The target was a DNA/RNA-binding protein Alba-like domain-containing protein from Fervidicoccus fontis, and the binder was a 119-residue nanobody. Nothing was measured in a lab: every structure and every effect described here came from a model's predictions.

Target sequence: MSEQLAETIIVSNKDVSEYALRVIVALRNITENEVVVIKGRGDFIEKAIDVYNEVKARMGDSIKLVSVNIGTEKAGRRYFPTIEIKLTYSA

Starting nanobody: QVQLQESGGGLVQAGGSLRLSCAASGIISSIHLSAWYRQTPGKQRERIAIIAEGLKPEYVDSVKGRFTISRDDAKNTMYLQMNSLIPEDTAVYYCNLLSIGDDGADRFWGRGTQVTVSS

Predicted complex (target, then binder):
Amino acid sequence: MSEQLAETIIVSNKDVSEYALRVIVALRNITENEVVVIKGRGDFIEKAIDVYNEVKARMGDSIKLVSVNIGTEKAGRRYFPTIEIKLTYSA
Amino acid sequence: QVQLQESGGGLVQAGGSLRLSCAASGIISSIHLSAWYRQTPGKQRERIAIIAEGLKPEYVDSVKGRFTISRDDAKNTMYLQMNSLIPEDTAVYYCNLLSIGDDGADRFWGRGTQVTVSS
């Protein structure tokens, strides 16, 4: 009944297509109650959204957007904006 | 289709203030992020401020304490209050909206507004 997190892909300096492939592989391997999260923080928020777009373009209606969580994360004395894009596989 | 229109740019003396506005028209997803970018010649656009529902506004260090981003969702309008302007703030300022939905995400850009800060 409750969602289970299968994997979080944290977007940073690698190529969008590399992250997208990791997300796609993770999504194809989850069970019905599992989700995969694409996470970006700070300068990587836009790139996390680019990763979502490539995953959606390649998988289409076989995936569903469960939620988008936009927030703030503290690291040391600094605050960073974050985005978490939660996806599930929906055949 | 979302369209963005900036206004409020112009020439201002150092130490002065400007308020930029960005009006959005069209259908906007309930899940969206709004930002101000700026660009000087020969450099890439830099995101200087970001705002979204549930997010504490975030700024790059060079504008922190001087610039304030805000949003009026009832008017579909985003603002950038720019105080204590310095010549290094001279740039074209762009508003940006990132809309995220189940069918993908879209980026929308305004045409930009010139801000020139004279010494």

Residues are numbered sequentially along each chain, without an antibody numbering scheme.

The starting design lay across a target helix and the strands beside it. Its CDR1 and CDR2 covered a nonpolar patch on the strands, formed by target Val68, Ile70 and Pro81. CDR3 ran along the helix, with Leu98 and Ile100 against target Ile49 and backbone hydrogen bonds to target Tyr52, Asn53 and Lys56. In the framework, Tyr37 and Arg47 engaged target Glu46, while Asp61 paired with target Arg78.

## Step 1: Glu53 to Thr and Ala105 to Leu

Changing the binder's Glu53 to Thr and Ala105 to Leu made it far less likely to bind, by the model. Glu53 in CDR2 had only grazed target Ile70, whereas Ala105 in CDR3 had made a backbone hydrogen bond to target Asn53. The variant could not be placed reliably. Leucine may have crowded the helix, but the two effects could not be separated. The starting design was kept.

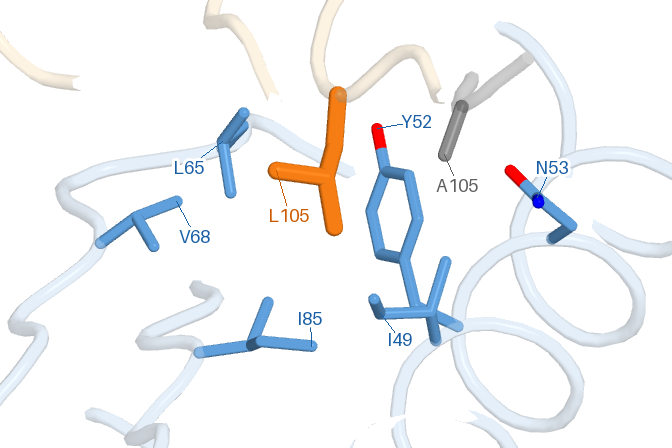
Ala105 to Leu near target Ile49, Tyr52 and Asn53, with the old side chain gray, the new one orange and target residues blue. In every panel, a dashed line is a polar contact in that particular model; the text follows the consensus of the predictions, so the two can differ.

## Step 2: Leu55 to Met

Replacing Leu55 in CDR2 with Met was computed to be favorable. Leucine had rested on target Ile70, Gly71 and Pro81, and methionine kept Ile70 and Pro81. With no contact added, the gain may have come from a flexible, unbranched chain fitting this nonpolar surface better. The Met55 variant became the best design so far.

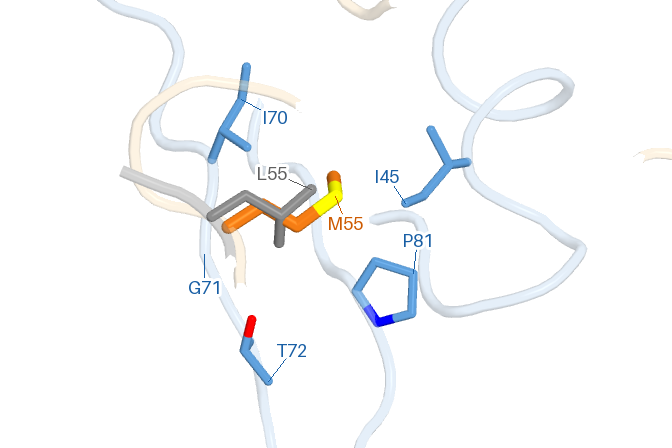
Leu55 to Met beside target Ile70, Gly71 and Pro81.

## Step 3: Arg107 to Lys

Arg107 to Lys, in CDR3, left the predicted likelihood of binding about the same. Lysine preserved the salt bridge to target Asp50 but gave up arginine's packing against target Glu46, which apparently mattered little. Arg107 was retained.

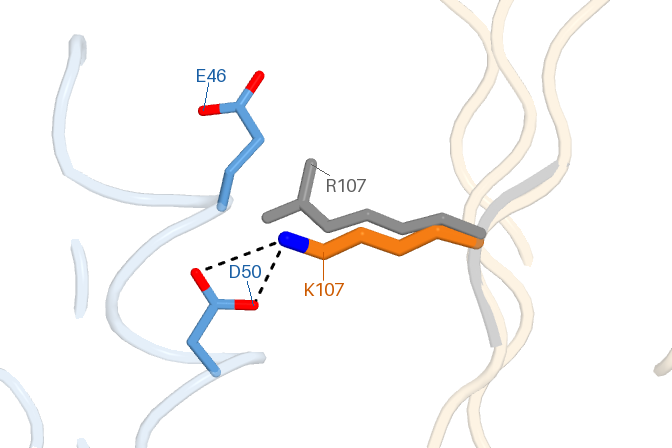
Arg107 to Lys with target Glu46 and Asp50.

## Step 4: Ala105 to Tyr

The substitution of Tyr for Ala105 was computed to be strongly unfavorable and was dropped. Alanine's backbone had bonded to target Asn53, but with tyrosine no dependable pose emerged. A backbone held this near the helix probably left no room for a large side chain, which would also fit the leucine in step 1.

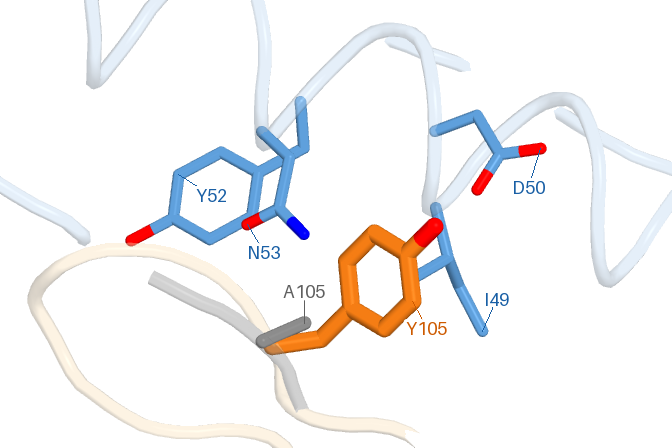
Ala105 to Tyr, laid onto the earlier pose, near target Ile49, Asp50, Tyr52 and Asn53.

## Step 5: Arg107 to Ala

Trimming Arg107 to Ala was computed to be neutral. The position lost its salt bridge to target Asp50 and all steady contact, while elsewhere the binder's Lys56 settled against target Tyr79. The bridge seemed dispensable, perhaps because water competes well for exposed charges. The best design so far was unchanged.

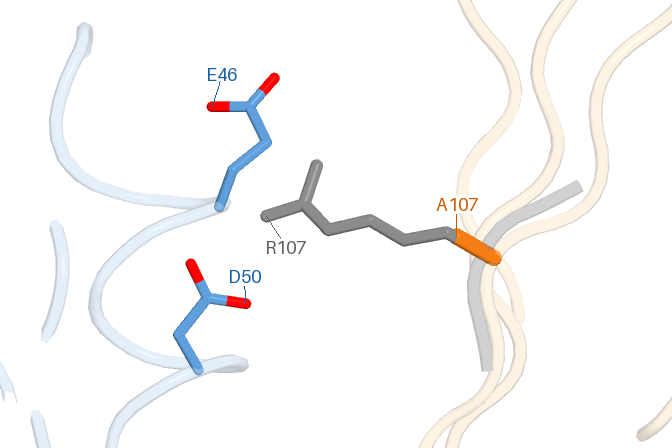
Arg107 to Ala with target Glu46 and Asp50.

## Step 6: Ile50 to Val

With Ile50 in CDR2 shortened to Val, the nanobody was much less likely to bind, by the model. In the best design so far, isoleucine only brushed target Glu46. Valine brushed target Pro81 instead, and the binder's Asp102 even gained a salt bridge to target Lys64. These contacts did not explain the loss. Ile50 stayed.

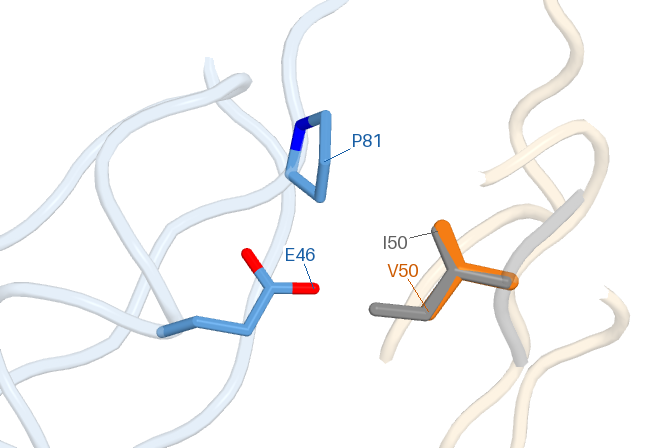
Ile50 to Val near target Glu46 and Pro81.

## Step 7: Leu98 to Arg

Leu98 to Arg, in CDR3, was computed to be highly unfavorable. Leucine had packed against target Glu46 and Ile49, and the variant had no trustworthy pose. Although arginine might have paired with the glutamate, a long charged chain probably could not replace compact nonpolar packing here. It was discarded.

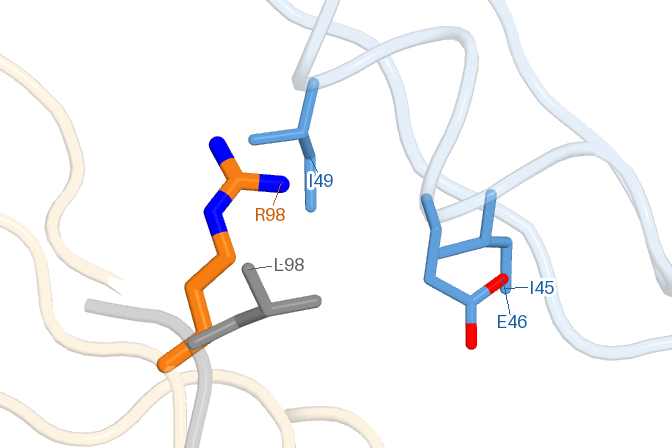
Leu98 to Arg, laid onto the earlier pose, against target Ile45, Glu46 and Ile49.

## Step 8: Glu53 to Lys

Reversing a CDR2 charge, Glu53 to Lys, made the design neither more nor less likely to bind, by the model. Both side chains merely skimmed target Ile70, so the sign of the charge appeared unimportant at this edge. Glu53 was kept.

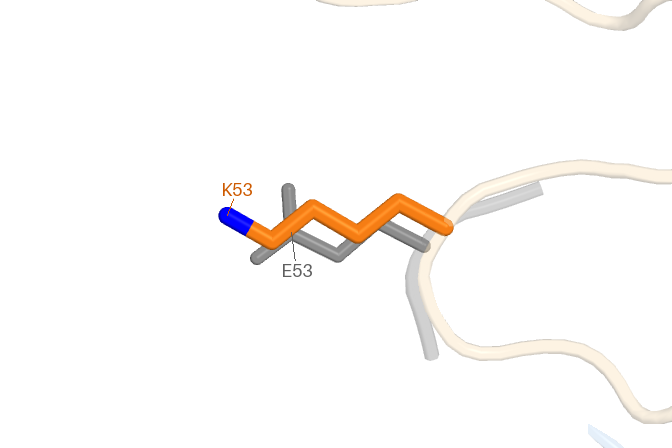
Glu53 to Lys, with no target residue close enough to draw.

## Step 9: Leu33 to Asp and Glu58 to Leu

Together, Leu33 to Asp in CDR1 and Glu58 to Leu in CDR2 were computed to be very unfavorable. The original residues had lain on target Ile70 and Pro81, respectively, and the variant found no convincing pose. Burying a carboxylate among isoleucines is costly, so Asp33 was a plausible cause, though it was not tested alone. Neither was kept.

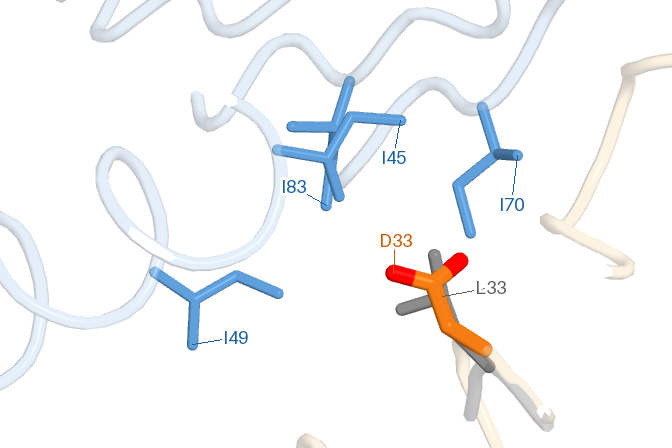
Leu33 to Asp, laid onto the earlier pose, among target Ile45, Ile49, Ile70 and Ile83.

## Step 10: Ile31 to Trp

Exchanging Ile31 in CDR1 for Trp left the binder far less likely to bind, by the model. Isoleucine had packed on target Val68, whereas tryptophan made no lasting contact, probably being too large for the same spot. The binder's Lys64 also moved away from the like-charged target Arg78, but any relief was insufficient. Ile31 remained.

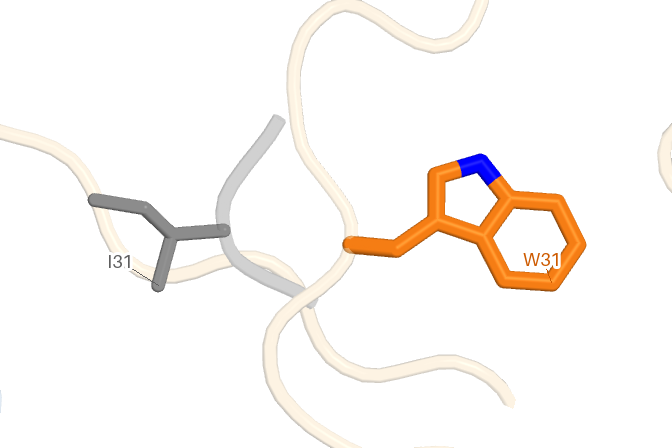
Ile31 to Trp, with the old binder laid onto the new pose and no target residue close enough to draw.

## Step 11: Leu98 to Tyr

Tyr in place of Leu98 was computed to be strongly unfavorable. Leucine had fitted against target Glu46 and Ile49, but the tyrosine variant could not be docked with confidence. Taken with the arginine result, this suggested a tight site that resisted larger, more polar side chains. Leu98 was retained.

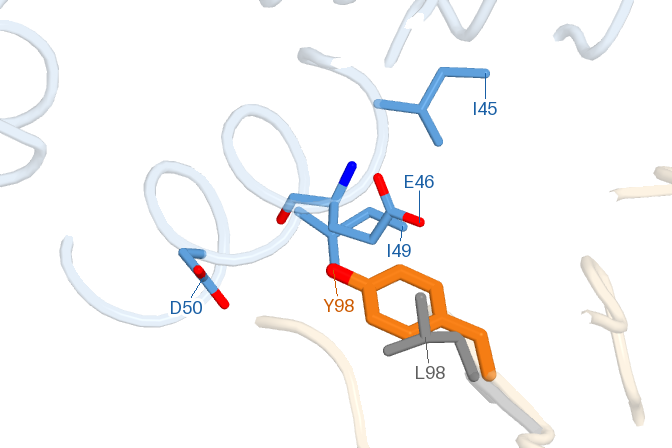
Leu98 to Tyr, laid onto the earlier pose, near target Ile45, Glu46, Ile49 and Asp50.

## Step 12: Gly104 to Ala

After Gly104 in CDR3 became Ala, the design was less likely to bind, by the model. Glycine had lightly touched target Tyr52, Asn53 and Lys56, and alanine reached only the first two. Along the loop, Leu98 lost its packing on target Glu46, Ile100 lost target Tyr52, and Asp102 lost its hydrogen bond to the backbone of target Leu65. The added methyl group seemed to shift the loop, so glycine was kept.

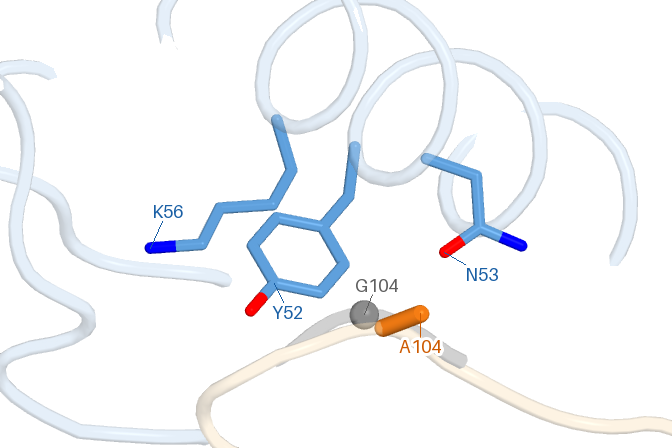
Gly104 to Ala beside target Tyr52, Asn53 and Lys56.

## Step 13: Glu53 to Trp

Glu53 to Trp was computed to be highly unfavorable and was set aside. The faint contact with target Ile70 disappeared. The binder's Met55 also came off target Pro81, and its Lys56 lost a backbone hydrogen bond to target Thr72. Since lysine had been tolerated here, the bulky ring probably did its harm by displacing neighboring CDR2 residues.

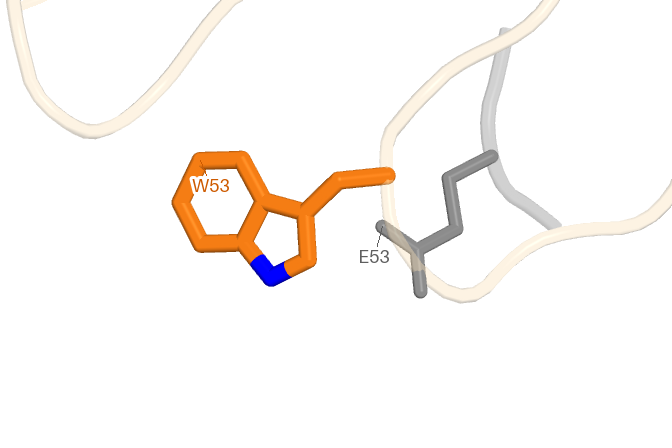
Glu53 to Trp, with no target residue near enough to draw.

## Step 14: Leu33 to Phe and Gly54 to Asn

Combining Leu33 to Phe with Gly54 to Asn gave a nanobody that was less likely to bind, by the model. Phenylalanine extended the contact from target Ile70 to Ile45 and Ile83 as well. In CDR2, asparagine grazed target Ile70 and Gly71 as glycine had, but no longer Thr72. The ring may have been crowded, or the loop may have needed glycine's flexibility. Both were dropped.

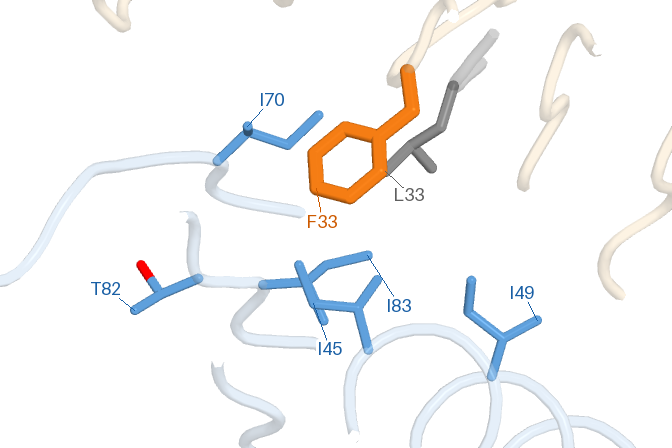
Leu33 to Phe among target Ile45, Ile49, Ile70 and Ile83.

## Step 15: Glu58 to Asp and Gly101 to Ser

The pair Glu58 to Asp and Gly101 to Ser was computed to be favorable. Asp58 still lay on target Pro81, and Ser101 in CDR3 kept the backbone hydrogen bond to target Tyr52. The binder's Asp102 lost its own backbone bond to Tyr52 but gained salt bridges to target Lys56 and Lys64. Serine may have steadied the loop and positioned that carboxylate, although neither substitution was isolated. Both joined Met55 in the best design so far.

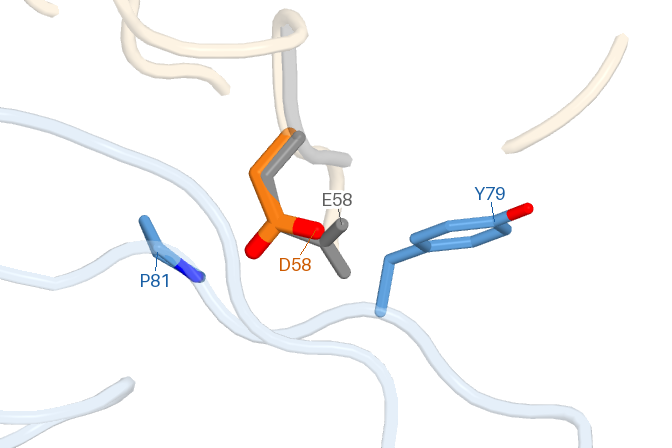
Glu58 to Asp near target Tyr79 and Pro81.

## Step 16: Arg107 to Lys

In this new background, Arg107 to Lys was computed to be neutral. Either residue formed the salt bridge to target Asp50, consistent with a tolerant position. Arginine stayed.

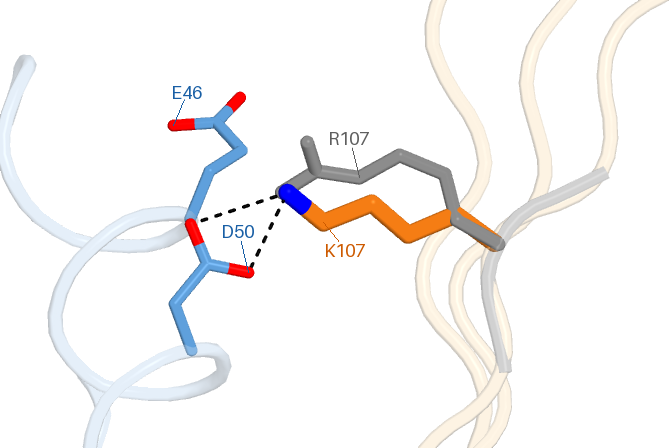
Arg107 to Lys with target Glu46 and Asp50.

## Step 17: Lys56 to Arg and Arg107 to Lys

Changing the binder's Lys56 to Arg and Arg107 to Lys left it about as likely to bind, by the model. In CDR2, Arg56 reproduced lysine's backbone hydrogen bond to target Thr72 and its packing on Thr72 and Tyr79. Lys107 still paired with target Asp50. Neither was adopted.

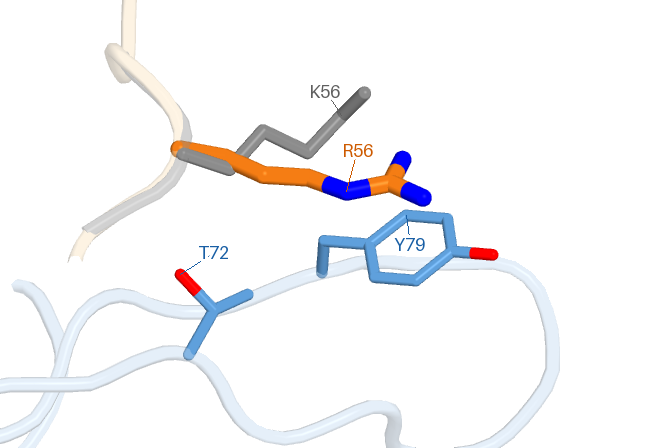
Lys56 to Arg against target Thr72 and Tyr79.

## Step 18: Leu33 to Glu and Ser101 to Ile

Leu33 to Glu, made alongside Ser101 to Ile, was computed to be very unfavorable. Leucine had packed on target Ile70 and serine's backbone had bonded to target Tyr52, but the variant yielded no reliable pose. As in step 9, an acid would have faced nonpolar residues, though the branched isoleucine could also have strained CDR3. The pair was discarded.

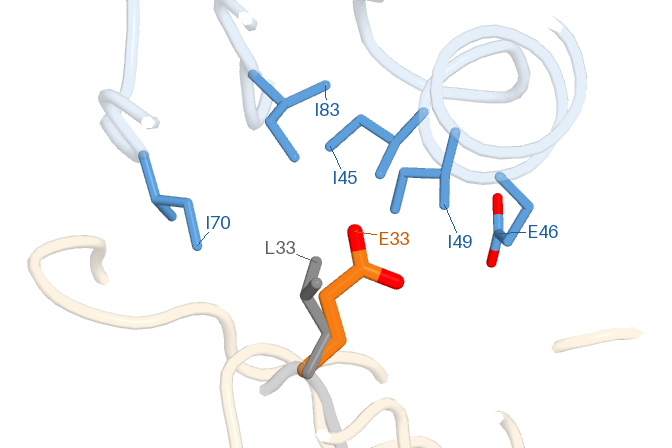
Leu33 to Glu, laid onto the earlier pose, near target Ile45, Glu46, Ile49, Ile70 and Ile83.

## Step 19: Lys56 to Arg

On its own, the binder's Lys56 to Arg was computed to make no real difference. The backbone bond to target Thr72 and the packing on Thr72 and Tyr79 persisted, presumably because both side chains offer a long aliphatic stem. Lys56 was kept.

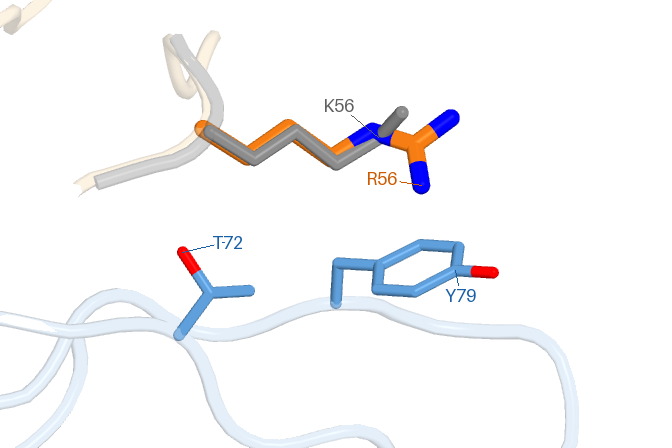
Lys56 to Arg beside target Thr72 and Tyr79.

## The final design

The best design overall came from step 15 and carried Leu55 to Met, Glu58 to Asp and Gly101 to Ser. By the model, it was far more likely to bind than the starting nanobody, and its interface was predicted with confidence.

Final nanobody: QVQLQESGGGLVQAGGSLRLSCAASGIISSIHLSAWYRQTPGKQRERIAIIAEGMKPDYVDSVKGRFTISRDDAKNTMYLQMNSLIPEDTAVYYCNLLSISDDGADRFWGRGTQVTVSS

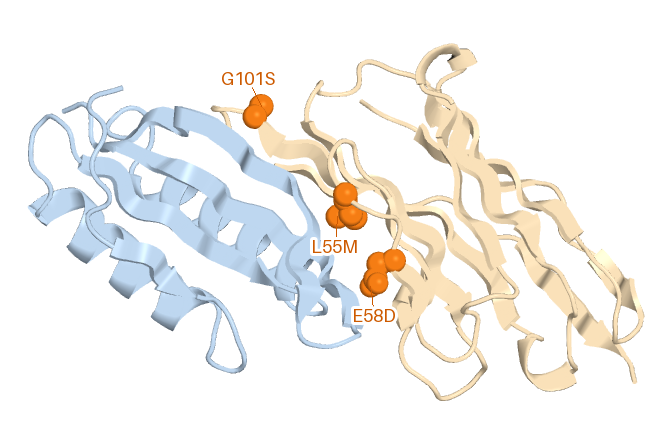
The whole final complex, with the target pale blue, the binder pale orange and the side chains that differ from the start as orange spheres.

## What this target wants from a binder

The predictions favored medium-sized aliphatic side chains on the target's nonpolar surface: the binder's Ile31 on Val68, Leu33 on Ile70, Met55 on Ile70 and Pro81, and Leu98 and Ile100 on Ile49. They also favored the binder's Ile50 over valine, for reasons its contacts left unclear.

Along the helix, the predictions favored small CDR3 residues, with Ser101, Gly104 and Ala105 lying close to target Tyr52 and Asn53. Serine's benefit was seen only together with Asp58. The binder's Asp102 paired with target Lys56 and Lys64, Tyr37 and Arg47 with target Glu46, and Asp61 with target Arg78, though none of these was varied. Binder position 107 was permissive, and position 56 accepted lysine or arginine.

The predictions argued against large aromatic rings at binder positions 31, 53, 98 and 105, arginine at 98, and even a methyl group at 104. Acids at 33 also looked unfavorable, though they were tried only in pairs. Overall, the model preferred modest adjustments of fit to added bulk.